# Side-chain substitutions in a minibinder against a Knr4/Smi1-like protein

The target is a Knr4/Smi1-like domain-containing protein from Paenibacillus.

Target sequence: MEVTNVHIAALEKALNVKFPSKYSEEMEYISKKISSGNKLVLNNGEDSISIKRVLDMDCEKEESIFQVYTEFRDLMKDGSIPIVNAGYDDYICLYFIDRKLPPKVILWCYERSFESIDYAIFPLAETFEEFIDRIEQVDV

Starting binder sequence: LSDFARGFPPARRREFLRRQAAFIAEFRRRHGNVTDEELELADNVFKILFNLEAERDPAKLDRRLEEFLREFR

Structure prediction before any mutation:
């Protein structure tokens, strides 16, 4: 058996979810754009949501999917897996309503979570592909 | 061995290392001729599940590790 991305495969097995099929490829591209000095946002109509940092897939890294998940899991709705830092302690998450189905994409806002889990959630996209298609580079 | 355990308190580090070694040995025993990539996957699954559940819900940790060992194929 050959494993294309061992870090994502381990998260899938441990968390009992399936990441979108092109997750690693798409997020590596976005991460490279950011590290090259480009500023990216999610186009959300009149508002934009910053794409500050793609969370590392390696569970041993600081600012990784796993480390952030572990830190905030009790403040997030069940099935939320953080993938992007949107500034401060706000995170864009894959949201698995049904762990056997493709996830939606939400924004989770840390400071709002103190009032309730549901108050902290803002829907962003119905699919990961829609989320990716709406990412734009801000002019320099 | 990864740096993953270096941040644990000594007792938790000892338990992590003991459980990790036992899990990997059992993975090899059940599945035989496993590749380095398959060992890395099993090790990462162990690390994630141990960190999530070992203190919080040890019975769940045991169930999830057994599920992985059984369903790996």
């Amino acid at each position: 058996m050959e494993v294309t991305n061992v870090h994502i495969a381990a998260l899938e097995k441990a968390l009992n979810v399936k990441f979108p099929s092109k997750y690693s490829e798409e997020m590596e591209y976005i991460s490279k754009k950011i590290s090259s000095g480009n500023k990216l946002v999610l186009n959300n109509g009149e508002d934009s949501i910053s794409i500050k940092r793609v969370l590392d897939m390696d569970c041993e890294k600081e600012e990784s999917i796993f480390q952030v998940y572990t830190e905030f899991r009790d403040l997030m709705k069940d099935g939320s897996i953080p993938i992007v830092n949107a500034g401060y302690d706000d995170y864009i998450c894959l949201y698995f309503i049904d762990r056997k189905l493709p996830p939606k994409v939400i924004l989770w806002c840390y400071e709002r979570s103190f009032e309730s889990i549901d108050y902290a959630i803002f829907p962003l996209a119905e699919t990961f592909e829609e989320f990716i298609d709406r990412i734009e580079q801000v002019d320099v | 061995l990864s740096d993953f355990a270096r941040g644990f308190p000594p007792a938790r580090r000892r338990e992590f290392l003991r459980r990790q070694a036992a899990f990997i040995a059992e993975f090899r025993r059940r599945h035989g001729n496993v590749t380095d990539e398959e060992l890395e996957l099993a090790d990462n699954v162990f690390k994630i599940l141990f960190n999530l559940e070992a203190e919080r819900d040890p019975a769940k940790l045991d169930r999830r590790l057994e599920e992985f060992l059984r369903e790996f194929r």

All structures and changes in binding described here are computational predictions, not experimental observations.

## 1. I48→Q + R73→S

With I48→Q + R73→S in the binder, predicted binding is stronger. I48, in the binder's second helix, lies against target A10, L11, A14, C59 and F66. Glutamine keeps only the contacts with A14, C59 and F66, and binder R64 loses its hydrogen bond to the backbone of target A14. The binder's terminal residue 73 makes no lasting contact as either arginine or serine. These contacts do not explain the gain, and this variant cannot apportion it between the substitutions. Both enter the working design.

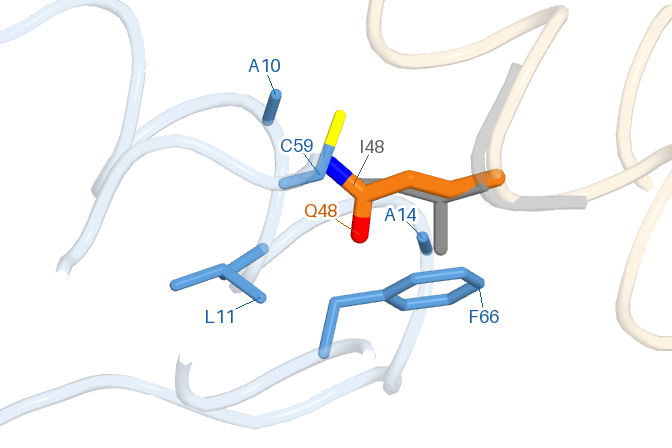
I48→Q is shown with target A10, L11, A14, C59 and F66, with the old side chain gray, the new one orange and target residues blue. The close-ups each come from a single predicted structure, whose polar contacts are dashed; the text counts only contacts that most of the models share.

## 2. F4→Y

Predicted affinity falls with F4→Y. From a loop near the binder's N terminus, F4 rests against target C59, E60 and F66, whereas tyrosine retains only E60. The added hydroxyl may be hard to accommodate beside the nonpolar C59 and F66, displacing the ring. The working design keeps F4.

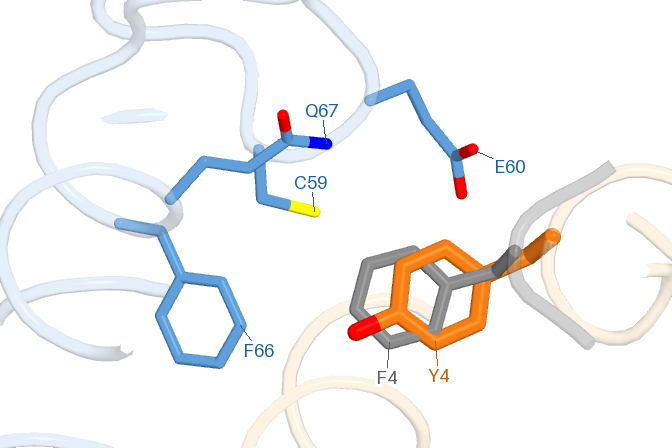
F4→Y is shown with target C59, E60, F66 and Q67.

## 3. F68→I

The substitution F68→I is predicted to be deleterious. Both side chains meet target K13 from the binder's third helix, so a change of partner is not the explanation. A flat ring may cover the lysine's hydrocarbon stem better than a smaller, branched side chain does. F68 stays.

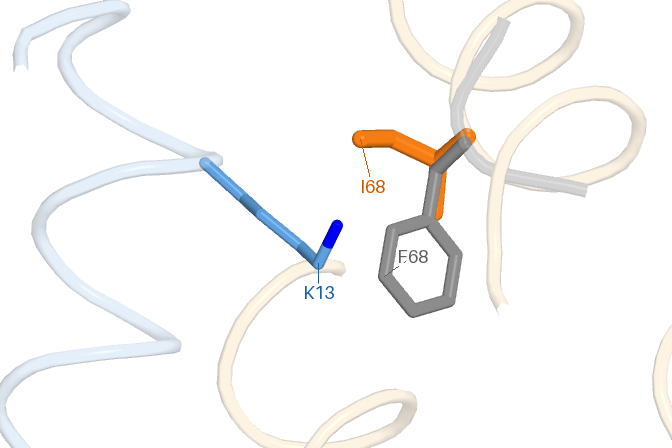
F68→I is shown with target K13.

## 4. L52→F

L52→F makes the binder much less likely to bind, by the model. L52, late in the second helix, sits against target A14, F66 and Y69 and forms a backbone hydrogen bond with target R73. Phenylalanine keeps the nonpolar contacts and adds target L15, but the hydrogen bond disappears. The ring is probably too bulky to seat as leucine does, and the variant is discarded.

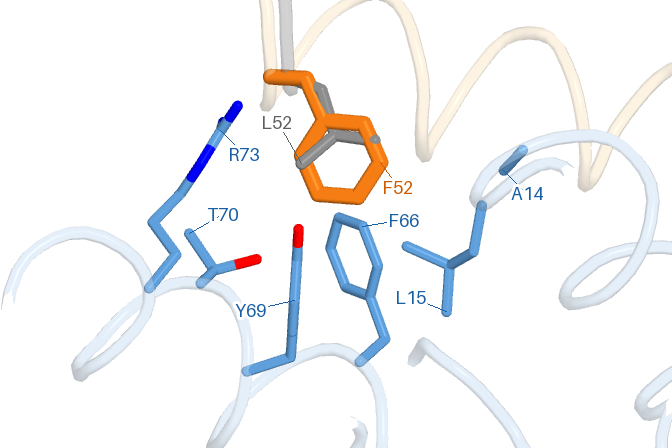
L52→F is shown with target A14, L15, F66, Y69, T70 and R73.

## 5. E38→V

E38→V is predicted to be neutral. In the second helix, E38 has no persistent partner on the target, and valine only grazes target M1 and V3. Binder R64 regains its hydrogen bond to the backbone of target A14, without evident benefit. Position 38 seems too peripheral for a small hydrophobic group to help, and the working design retains glutamate.

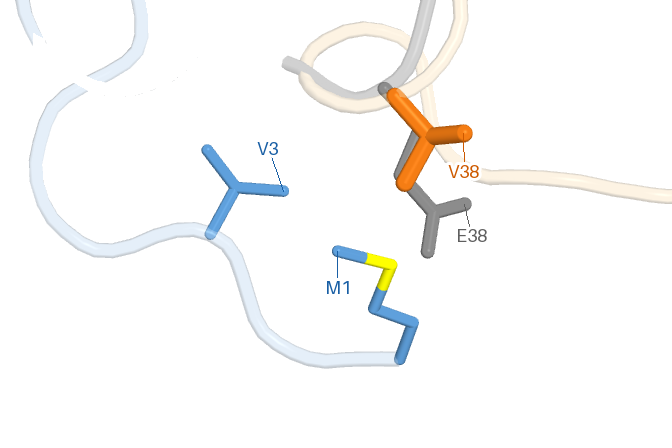
E38→V is shown with target M1 and V3.

## 6. L52→R

Predicted binding is far weaker with L52→R. The model cannot place this variant reliably on the target, so its contacts are unknown. Arginine would bring a long, charged side chain to the site leucine fills among target A14, F66 and Y69, close to the positive target R73. Together with the phenylalanine result, this suggests a need for a compact, nonpolar residue. L52 remains.

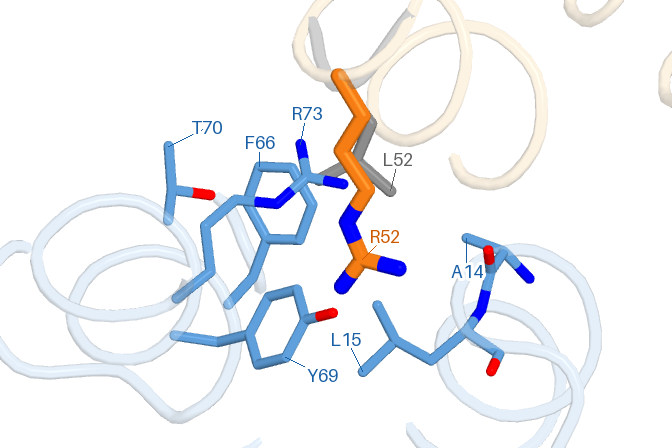
L52→R is shown laid onto the earlier design's pose, with target A14, L15, F66, Y69, T70 and R73.

## 7. L41→M + R64→K

The pair L41→M + R64→K is predicted to be severely damaging. Methionine preserves leucine's contacts with target A9 and A10, and nearby binder N44 comes to rest against A10. In the third helix, R64 donates a hydrogen bond to the backbone of target K13, while lysine merely brushes target N16. Lysine keeps the charge but lacks arginine's reach and planar array of donors, making the lost bond a plausible cause, although methionine may also contribute. Neither substitution is kept.

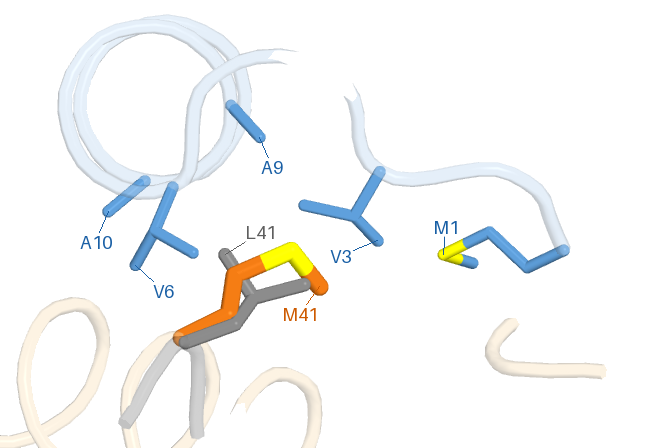
L41→M is shown with target M1, V3, V6, A9 and A10.

## 8. E53→Y

Predicted affinity rises with E53→Y. At the end of the second helix, glutamate and tyrosine each make only marginal contact with target R73, so direct packing offers little explanation. Binder R64 recovers its hydrogen bond to the backbone of target A14, but that also happens with the neutral E38→V and is unlikely to be the whole reason. Y53 joins the working design.

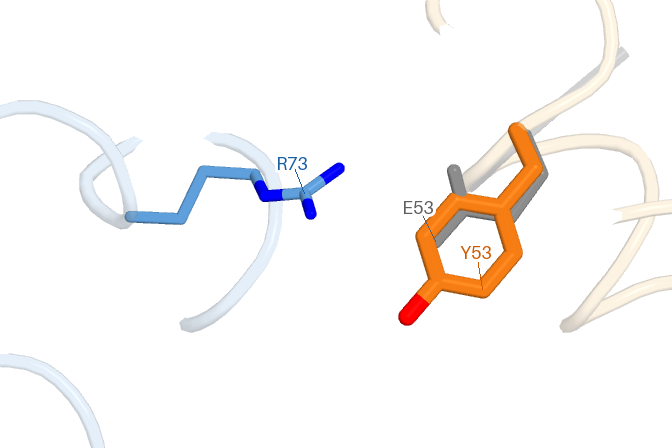
E53→Y is shown with target R73.

## 9. E38→R

By the model, the E38→R variant is less likely to bind. Neither side chain engages the target consistently, although binder R64 loses its bond to the backbone of target A14. Since valine is tolerated here, the cost may come from adding positive charge rather than removing the acid, but the contacts do not show how. E38 is retained.

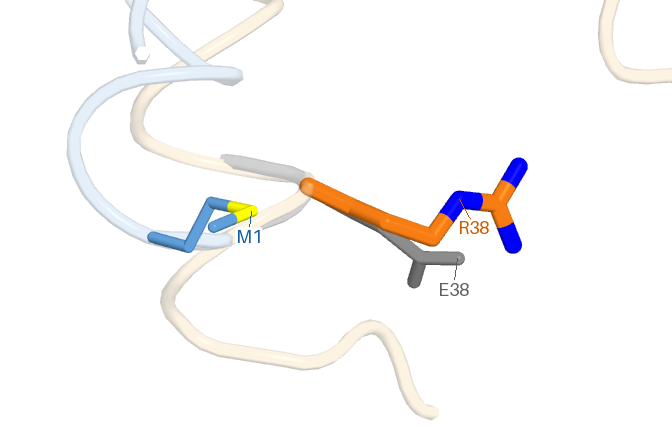
E38→R is shown with target M1.

## 10. Q48→I

Restoring the original residue with Q48→I weakens predicted binding. Isoleucine again touches target A10 and L11, in addition to glutamine's partners A14, C59 and F66, so broader contact is not necessarily better. Its branch next to the backbone may fit this helical site less comfortably. This isolated reversal suggests that Q48 contributes to the first variant's gain, and glutamine stays.

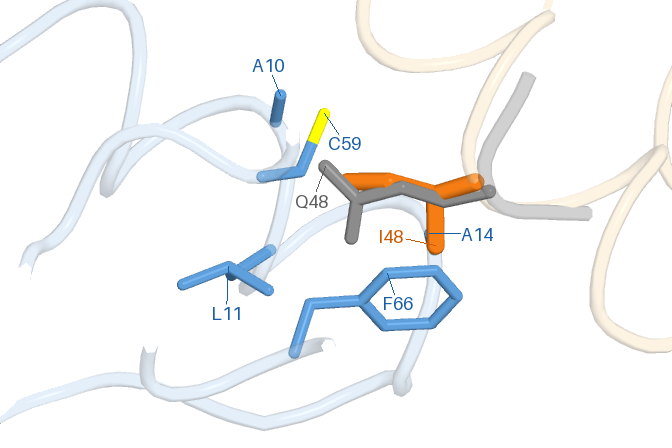
Q48→I is shown with target A10, L11, A14, C59 and F66.

## 11. Q48→L

Q48→L is predicted to be tolerated, with no clear gain or loss. Leucine adds target A10 and L11 to glutamine's contacts, just as isoleucine does, yet avoids the penalty. Leucine and glutamine both favor helices and are unbranched at the β carbon, so shape may matter more here than polarity. The working design keeps Q48.

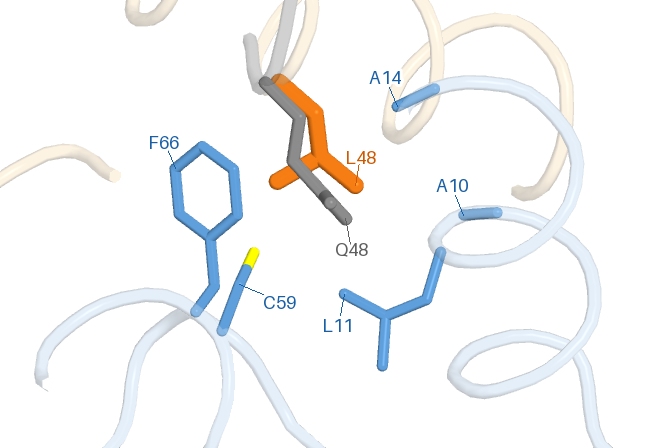
Q48→L is shown with target A10, L11, A14, C59 and F66.

## 12. F4→W + F68→L

Predicted affinity falls steeply with F4→W + F68→L. Tryptophan holds target C59 and F66 but gives up E60, and leucine scarcely reaches target K13, which F68 lies against. Binder D3 also loses a backbone hydrogen bond with target E60, and binder R64 its bond to the backbone of target A14. An oversized ring at one site and an undersized side chain at the other could both contribute, but their effects cannot be separated. Both phenylalanines stay.

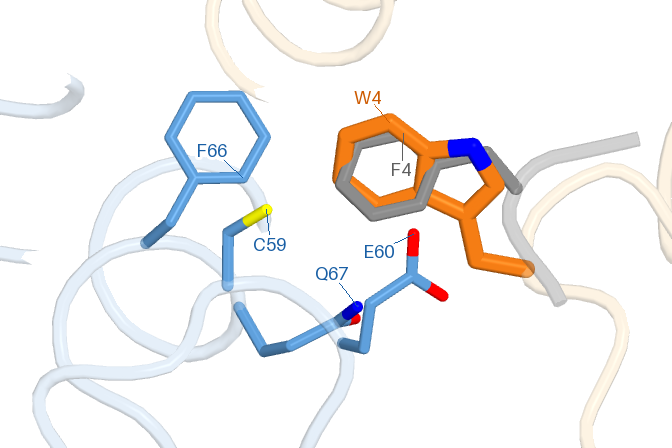
F4→W is shown with target C59, E60, F66 and Q67.

## 13. F72→L

Predicted binding is essentially unchanged by F72→L. Neither residue keeps hold of the target from the binder's C-terminal tail, which probably explains the tolerance. Neighboring binder E71 gains a salt bridge with target K13, but this brings no net improvement, perhaps because exposed charges are already well served by water. The substitution is not adopted.

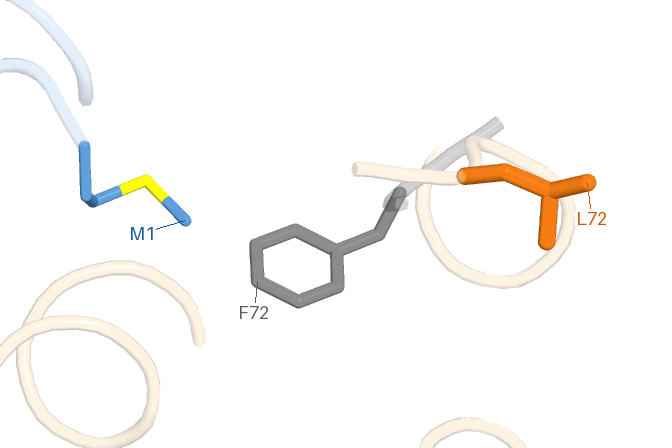
F72→L is shown with target M1.

## 14. N44→L

N44→L is predicted to be beneficial. In the second helix, asparagine only skims target H7, A10 and C59, whereas leucine settles against target V6 and A10. Covering these small nonpolar residues with a hydrophobic, helix-favoring side chain plausibly outweighs the accompanying loss of binder D3's backbone hydrogen bond with target E60. L44 is carried into the working design.

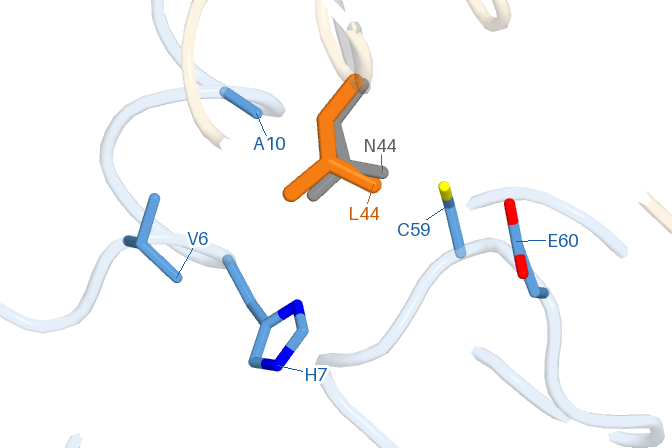
N44→L is shown with target V6, H7, A10, C59 and E60.

## 15. R64→K + F68→R

With R64→K + F68→R, the model rates binding as far less likely. It finds no dependable arrangement for the complex, so the explanation must come from the old contacts. R64 bonds to the backbone of target K13 and A14, and F68 lies along K13. The pair alters that hydrogen-bond donor and replaces the ring with a positive charge beside the target lysine. Either could be harmful, and the working design takes neither.

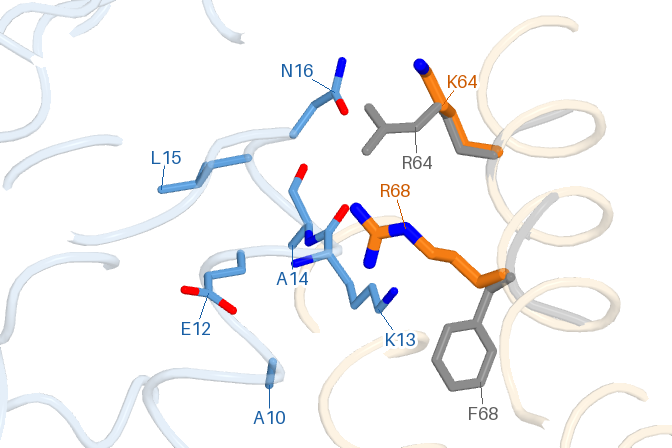
R64→K + F68→R is shown laid onto the earlier design's pose, with target A10, E12, K13, A14, L15 and N16.

## 16. Q48→N

Q48→N makes predicted binding much weaker. Asparagine touches the same target residues as glutamine, A14, C59 and F66, although binder E37 loses contact with target V6. Shorter by a methylene, it may hold its polar amide in a poorer position, and it is a weak helix former. A helix effect would also fit isoleucine's penalty and leucine's tolerance. Q48 is kept.

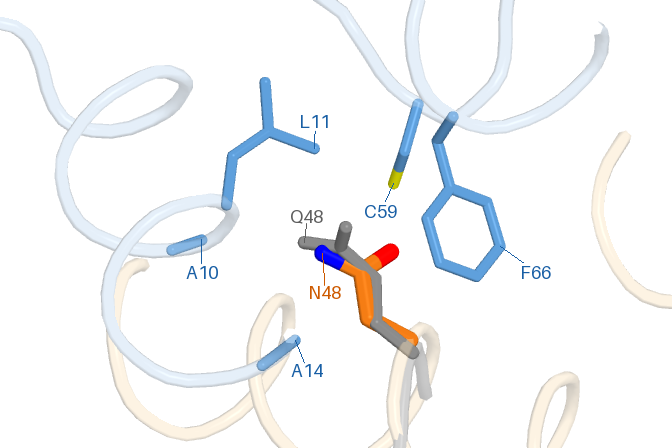
Q48→N is shown with target A10, L11, A14, C59 and F66.

## 17. Q48→L

Tested now with L44 one helical turn away, Q48→L is again predicted to be neutral. Leucine once more extends the contacts from target A14, C59 and F66 to include A10 and L11. The new hydrophobic neighbor seems to give it no advantage, and glutamine remains in the working design.

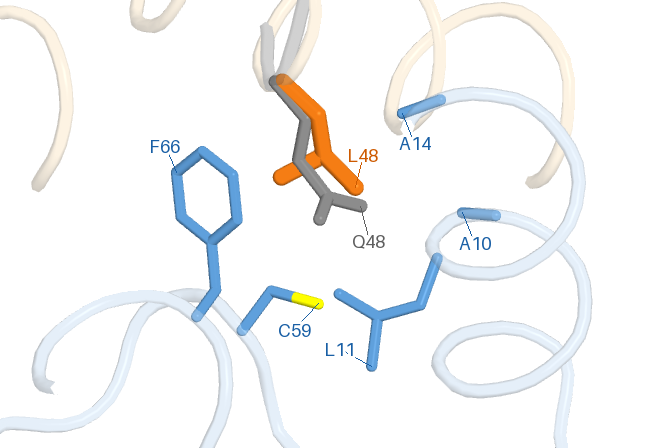
Q48→L is shown with target A10, L11, A14, C59 and F66.

## The final design and what the target favors

The best design carries N44→L + I48→Q + E53→Y + R73→S. Its predicted binding is far stronger than that of the starting binder, and the model is confident of its interface.

Final binder sequence: LSDFARGFPPARRREFLRRQAAFIAEFRRRHGNVTDEELELADLVFKQLFNLYAERDPAKLDRRLEEFLREFS

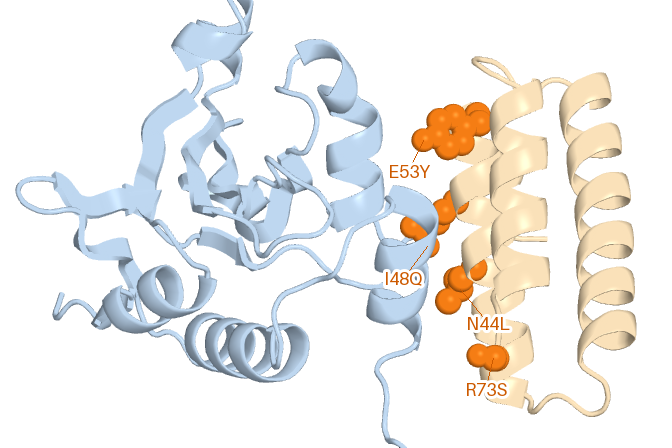
The whole final complex is shown with the target pale blue, the binder pale orange and side chains that differ from the start as orange spheres.

The predictions favor a binder helix that lays aliphatic side chains, here L41, L44, V45 and L49, along target V6, A9, A10 and A14. Binder position 48, facing target A14, C59 and F66, does best with glutamine or leucine, worse with isoleucine and much worse with asparagine. Position 52 prefers leucine against target F66 and Y69, with phenylalanine and arginine both strongly disfavored.

On the flanks, the model favors phenylalanine at binder position 4, against target C59, E60 and F66, and at position 68, along target K13. Binder R64, bonded to the backbone of target K13 and A14, appears worth preserving, although lysine is tested there only alongside other substitutions. Binder K47 and R56 form salt bridges with target E60 and D74, but their value is untested. Tyrosine is preferred to glutamate at binder position 53 for reasons the contacts leave open. Peripheral positions 38 and 72 accept the aliphatic replacements tried without benefit, while arginine at 38 is best avoided. Overall, the predictions reward side chains of suitable size and shape more than they reward additional contacts.